# Binding a Paenibacillus stress protein with a nanobody

A site built from helices and strands poses a mixed chemical problem: nonpolar side chains lie beside charged ones and exposed backbone, and covering any polar group costs it its water. Such a site on a Paenibacillus stress protein was the target for a 122-residue nanobody. All structures and binding effects described here were computed, not measured.

Target sequence, possibly a single domain: MYEHLVLLKVKDSFTAEQREETVKKALAFKEEVPGILGISAGVIETENPQHKQGFALALRLTFEDKQACLHYDAHPAHQAFLKEVGPYIEEIIIADYPF

Starting nanobody: QVQLQESGGGLVQPGGSLTLSCAASGYIAYILTMGWFRQAPGKENEGVAAINIYDGRTTYADSVKGRFTISRDNAKDTVYLRMNSLKPEDTAIYYCASKYRSNLDFGDYDYWGQGTQVTVSS

A model of the two together, with the target as the first chain:
Amino acid sequence: MYEHLVLLKVKDSFTAEQREETVKKALAFKEEVPGILGISAGVIETENPQHKQGFALALRLTFEDKQACLHYDAHPAHQAFLKEVGPYIEEIIIADYPF
Amino acid sequence: QVQLQESGGGLVQPGGSLTLSCAASGYIAYILTMGWFRQAPGKENEGVAAINIYDGRTTYADSVKGRFTISRDNAKDTVYLRMNSLKPEDTAIYYCASKYRSNLDFGDYDYWGQGTQVTVSS
């Protein structure tokens, strides 16, 4: 199996409502993208600013394998998501690992 | 992992033009900013131009403003540097770079190409 973790830092202009909609769109990947075994996404509620480092959204996708994760990167659903959210993204942290 | 491959370098006369290309492959969806850098003989690496992938903002070094244009073709995952009115001082190895940050500063780039030589002969 292959784990894909993403943290997003977003502009202050990206509202709480937009952040919640982004979470809903990410969760829909489970139905749209082949090879996703599990998904979670949420708005980060970490209280300590030194631990949060300004990051606002977290996504966790569990793929069947690394190749499924590679196909997700180029998948039309993922591309559409990034076209919509990308103008508001300031920084991305990615952690990928097999398990 | 991101791989960047430059092309389009070569020999050109002063006042001439070249267009450099940088093709990105691998995990490219998360690239937020791409840039061009150069290193002339005996000089430090310096930023030339940068573009934000999703909002299209650009920046240029003062030495190239009005002569160089950075652009992107979403269909090919390729970034271009159109260089006009080339001068001998533009002679350098040109590098493409990318990062996971939206700012257009010339620091903190994560991935780099191998470089392509541009020579402007007198």

Residues are numbered sequentially along each chain, not by an antibody scheme. Every mutation was made in the nanobody, whose binding loops are CDR1, CDR2 and CDR3, and was compared with the parent sequence, the best design up to that point.

## CDR2 and the CDR3 strand pairing

The first trial was D55E in CDR2, where Asp55 only grazed the target's Lys11. Should this mutation be made, the prediction ran, recognition of the target would improve. Glu55 formed a salt bridge with Lys11 and touched target Pro87, probably because an extra methylene brought its charge within reach. D55E entered the parent sequence.

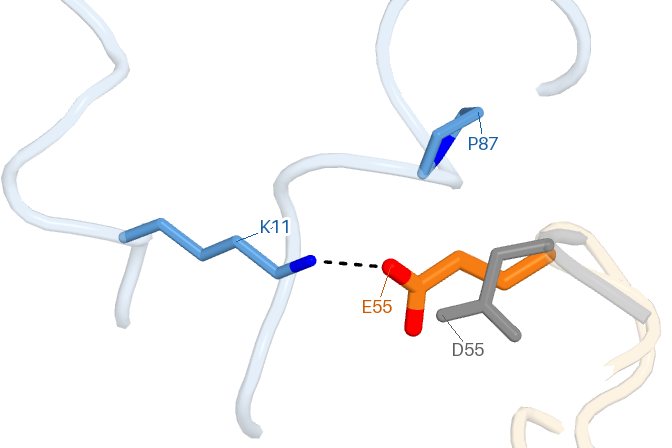
D55E beside target Lys11 and Pro87, with the old side chain gray, the new one orange and target residues blue. Here and below, any dashes link polar atoms that lie close in one sampled model; the text counts only contacts that most of the models share.

In CDR3, S102H replaced a serine that hydrogen-bonded to the backbones of target Ile89 and Glu90. With this change, predicted affinity fell sharply. His102 kept the bonds to Glu90 but not Ile89, and the binder's Glu55 and Tyr100 lost packing contacts. The ring may have been too bulky to sit against the strand.

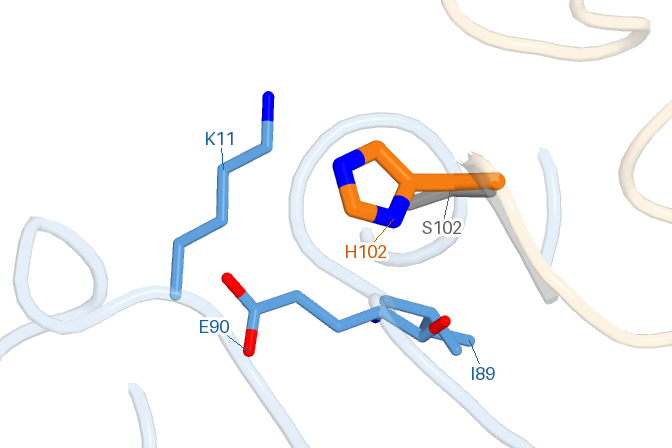
S102H with target Lys11, Ile89 and Glu90.

S102W exchanged the same backbone-binding serine for tryptophan. Here, modelled binding got much worse. No reliable complex emerged, so contacts could not be read, although crowding was again plausible.

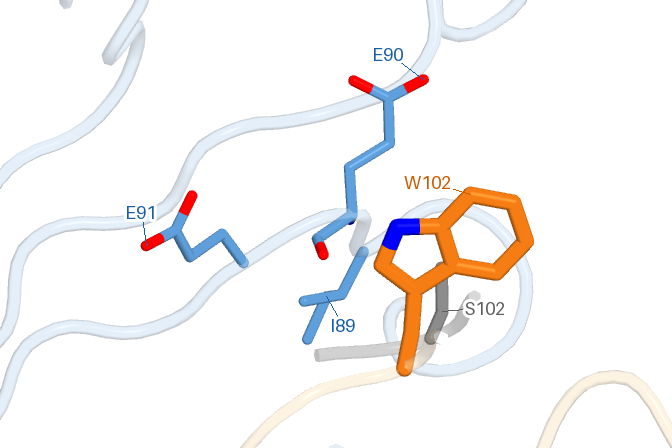
S102W with target Ile89, Glu90 and Glu91.

Next door, R101L replaced an arginine that lay against target Glu91 and formed a salt bridge with it. This variant was predicted to perform far worse than the parent sequence. Leu101 still touched Glu91 but could offer no countercharge, and binder Ala29 lost a backbone hydrogen bond to target Asp73. A hydrocarbon was probably a poor neighbor for the carboxylate.

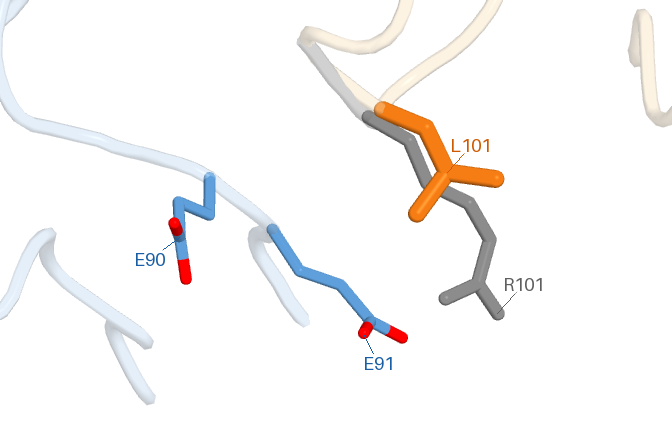
R101L with target Glu90 and Glu91.

## The helical face

Y27F removed the hydroxyl from a CDR1 tyrosine resting on target Cys69, Leu70 and Asp73. The resulting complex was predicted to be tighter than the parent's. Phe27 kept those contacts and added target Lys66. The hydroxyl had shown no hydrogen bond to the target, so removing it may have let the ring settle more easily. The parent sequence now carried D55E+Y27F.

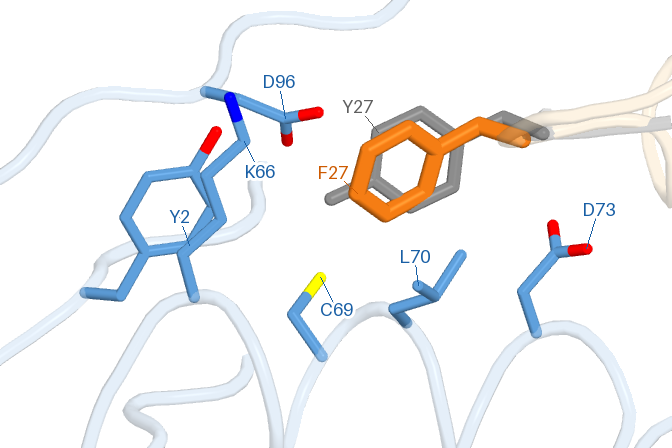
Y27F with target Lys66, Cys69, Leu70 and Asp73.

Y54F made the same exchange in CDR2, where Tyr54 covered target Leu82, Gly86 and Pro87. Recognition was expected to continue essentially unaltered. Phe54 covered the same residues, suggesting that the hydroxyl contributed little. The parent kept its tyrosine.

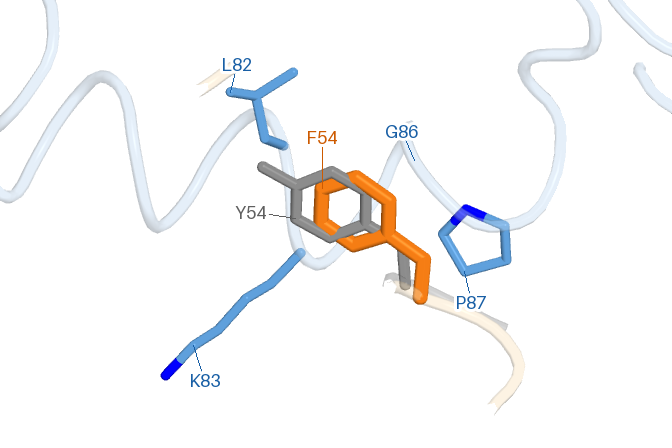
Y54F with target Leu82, Gly86 and Pro87.

## CDR1 against the strands

L32S shortened a CDR1 leucine that nestled against target Ile89, Glu91 and Ile92. Through this mutation, computed affinity dropped steeply. Ser32 merely brushed target Gly86, while binder Glu55 lost its salt bridge and Tyr100 its backbone bond to target Ile92. Removing the nonpolar bulk apparently unsettled the other loops too.

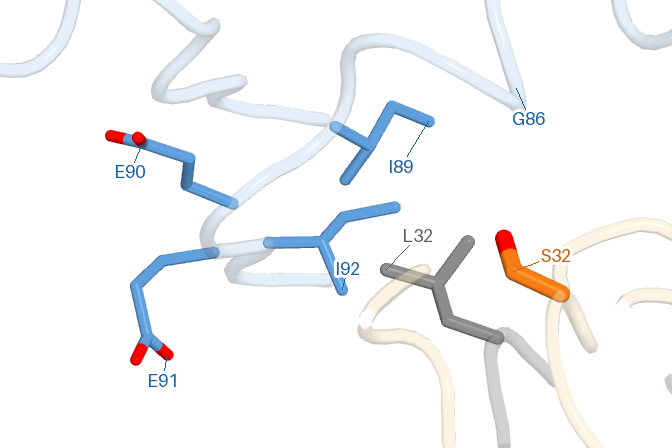
L32S with target Gly86, Ile89, Glu91 and Ile92.

L32H offered those same strand-side partners an imidazole instead of leucine. Binding, as predicted, became far weaker. The complex could not be modelled with confidence, but a flat, polar ring might be expected to suit the two isoleucines poorly.

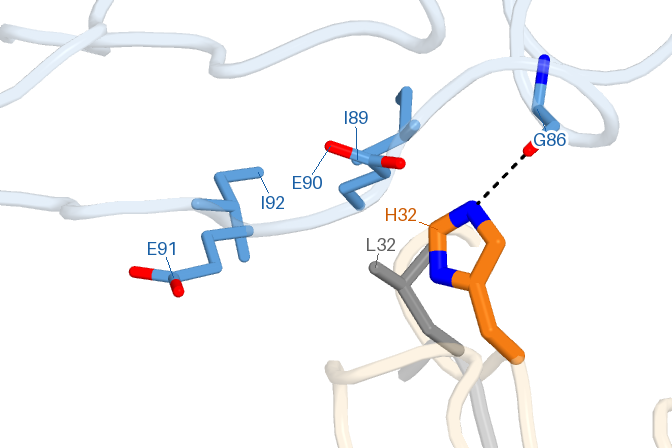
L32H with target Ile89, Glu91 and Ile92.

Y30N replaced a CDR1 tyrosine that hydrogen-bonded to target His4 and His78 and also lay against Val6, Ile92 and Ile94. The variant performed on par with the parent sequence in the prediction. Asn30 retained only the two isoleucines. The contacts did not explain why so much could be lost so cheaply, a warning against judging a residue by its neighbors alone. Tyr30 stayed.

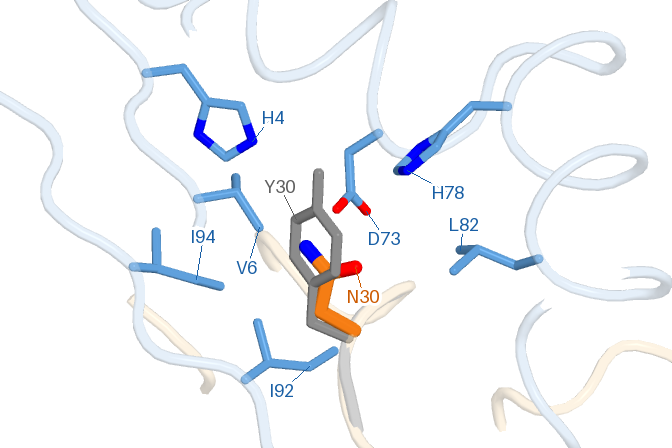
Y30N with target His4, Val6, His78, Ile92 and Ile94.

## Helix contacts of CDR1 and CDR2

Y54E put a carboxylate in place of the ring covering target Leu82, Gly86 and Pro87. The modelled complex was likely to be much looser than the parent's. Glu54 reached Gly86 and Pro87 but not Leu82, and binder Ser102 lost its bond to target Ile89. Unlike phenylalanine, glutamate presumably gave this nonpolar patch inadequate cover.

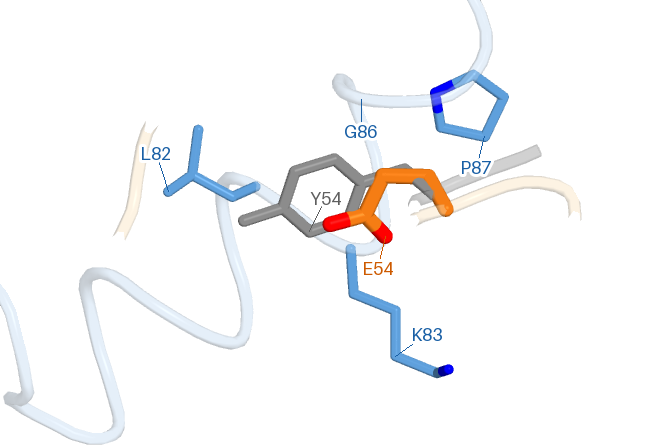
Y54E with target Leu82, Lys83, Gly86 and Pro87.

I28T changed a CDR1 residue whose backbone hydrogen-bonded to target Asp73. Should it be made, the calculation indicated, recognition would remain about the same. Thr28 made the same bond, as seemed reasonable for a main-chain contact. The mutation was not carried forward.

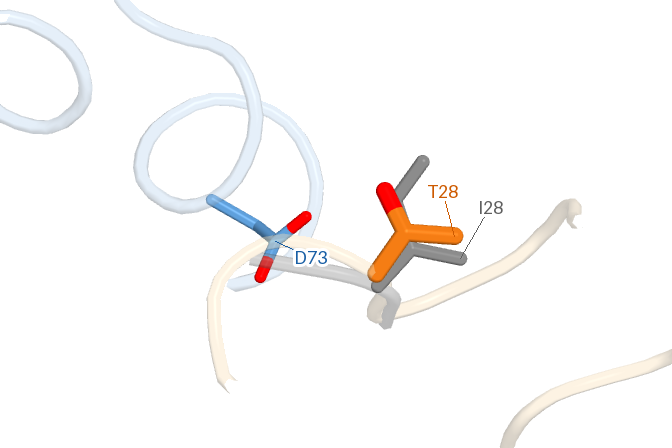
I28T with target Asp73.

## The strand edge

L32R introduced a positive charge where leucine met target Ile89, Glu91 and Ile92. With the binder so modified, predicted affinity fell a long way. Arg32 touched both isoleucines and hydrogen-bonded to the backbone of target Gly86, but lost contact with Glu91 rather than pairing with it. One new bond probably could not pay for placing a charge in nonpolar surroundings.

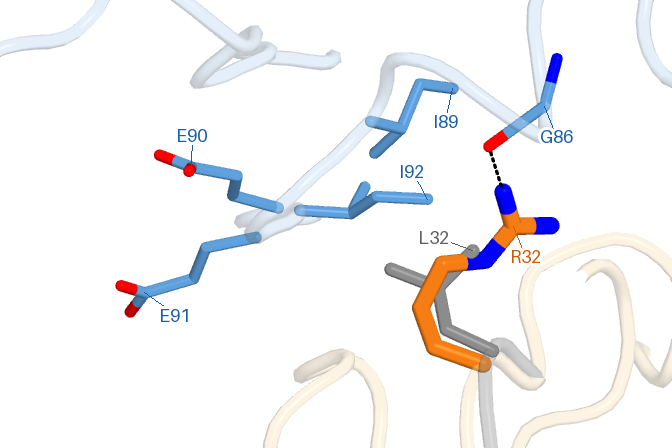
L32R with target Gly86, Ile89, Glu91 and Ile92.

S102N placed an amide where serine bonded to the backbones of target Ile89 and Glu90. Computed binding stayed roughly where it was, and Ser102 was retained. Asn102 kept the main-chain pairing with Glu90 but, like histidine, lost Ile89, so size seemed to separate the variants better than that bond did. Binder Tyr54 gained contact with target Lys83, while Arg101 lost its salt bridge. The cost of R101L may therefore have involved more than that bridge.

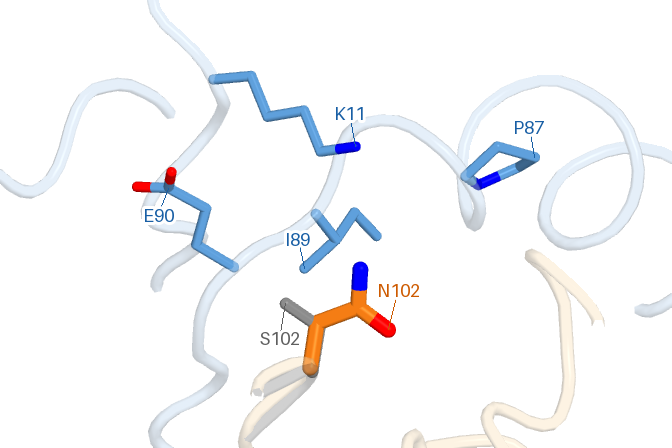
S102N with target Pro87, Ile89 and Glu90.

Y100H altered a CDR3 residue that paired backbone to backbone with target Ile92 and leaned on Ile94. Against the target, this variant was predicted to match the parent sequence. His100 preserved the pairing without touching Ile94, suggesting that the ring contact was dispensable. The parent was left unchanged.

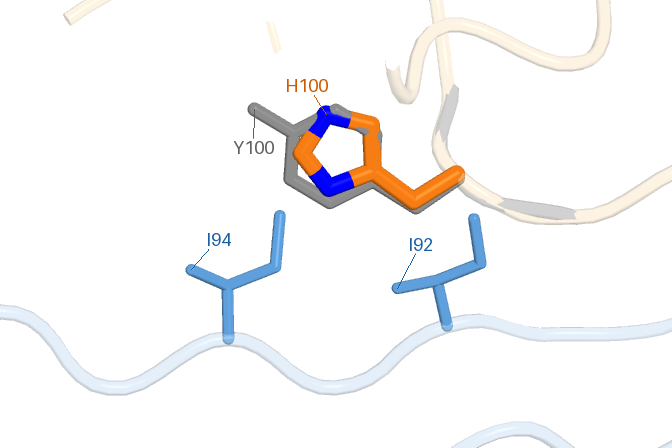
Y100H with target Ile92 and Ile94.

L32I moved the branch point of the side chain touching target Ile89, Glu91 and Ile92. The complex was predicted to be looser than the parent's. Ile32 held the isoleucines but lost Glu91, and binder Ser102 lost its bond to Ile89. The penalty was milder than for serine, histidine or arginine, implying that nonpolar character helped but shape also mattered.

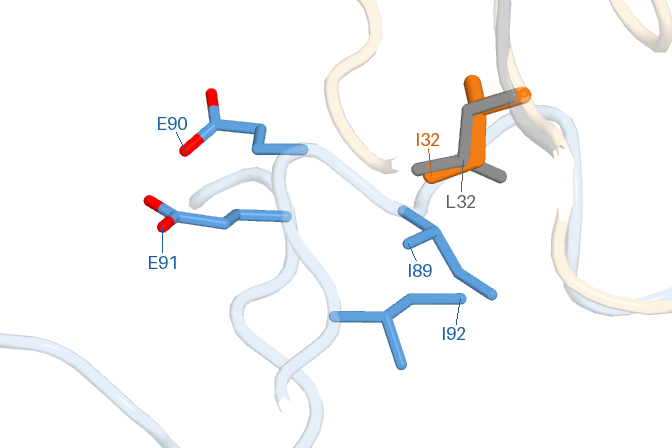
L32I with target Ile89, Glu90, Glu91 and Ile92.

## The flanks of the site

E55S replaced the CDR2 glutamate paired with target Lys11. Recognition was expected to deteriorate under this mutation. Ser55 made no persistent contact, and binder Ser102 again lost its Ile89 bond. Taken with the original aspartate, this suggested a need for both charge and reach.

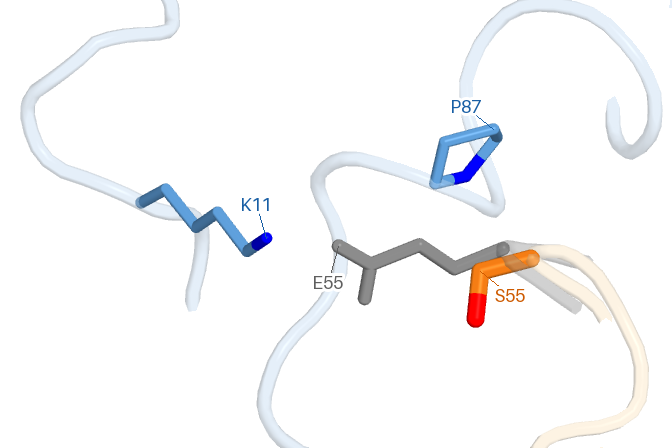
E55S with target Lys11 and Pro87.

F27W enlarged the CDR1 ring lying on target Lys66, Cys69, Leu70 and Asp73. Through this change, modelled affinity declined. Trp27 kept the other contacts but lost Asp73. The indole probably fitted the helix less neatly than a plain phenyl ring.

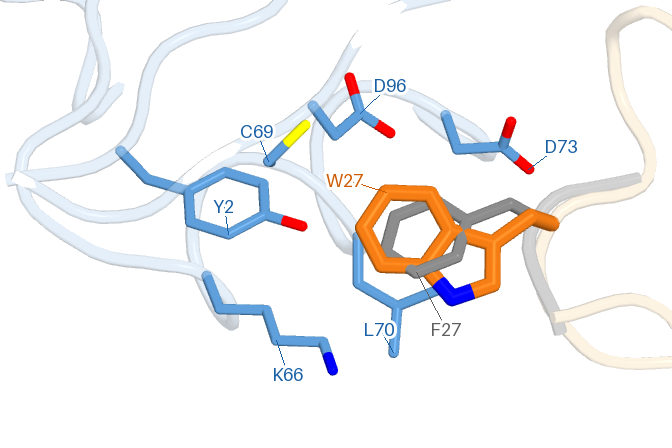
F27W with target Lys66, Cys69, Leu70 and Asp73.

Y54G removed the side chain covering target Leu82, Gly86 and Pro87. In this case, predicted binding got far worse. Gly54 had no lasting contact with the target and may also have made CDR2 more flexible. Both substitutions that abandoned Leu82 had fared badly, whereas phenylalanine had kept it at no apparent cost.

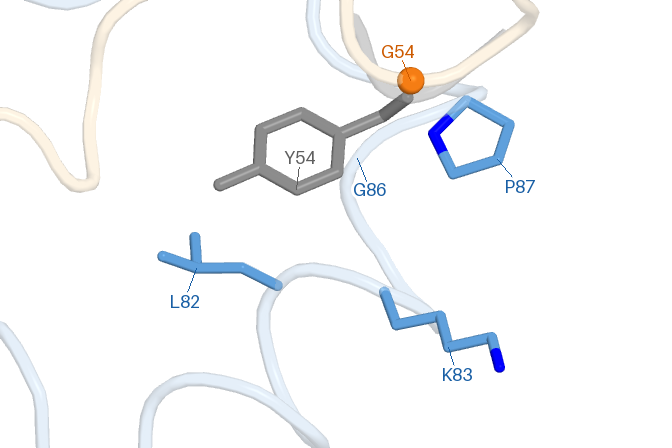
Y54G with target Leu82, Gly86 and Pro87.

## What the target wants from a binder

The best design was D55E+Y27F, predicted to bind better than the starting nanobody and modelled with a confident interface.

Final nanobody: QVQLQESGGGLVQPGGSLTLSCAASGFIAYILTMGWFRQAPGKENEGVAAINIYEGRTTYADSVKGRFTISRDNAKDTVYLRMNSLKPEDTAIYYCASKYRSNLDFGDYDYWGQGTQVTVSS

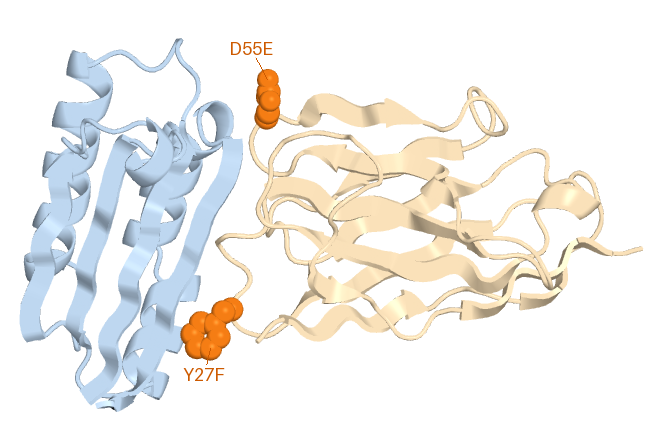
The final complex, with the target pale blue, the binder pale orange and the side chains changed by D55E+Y27F as orange spheres.

The predictions favored well-fitted nonpolar side chains at three binder positions. Leucine at 32, against target Ile89, Glu91 and Ile92, outperformed every substitute, even its isomer. Position 54 needed an aromatic ring, tyrosine or phenylalanine, over target Leu82, Gly86 and Pro87. At 27, phenylalanine suited the helix bearing target Cys69 and Leu70 better than tyrosine or tryptophan.

Among polar groups, the predictions favored glutamate at binder position 55, long enough to reach target Lys11, and arginine over leucine at 101, beside target Glu91. CDR3 paired with the target's strand through the backbones of residues 100 and 102, with a small polar residue, serine or asparagine, preferred at 102. Binder positions 28, 30 and 100 each tolerated the one substitution tried.

The changes to avoid, by these predictions, were polar or charged residues at binder position 32, glutamate or glycine at 54, bulky rings at 102, and uncharged replacements such as serine at 55 or leucine at 101.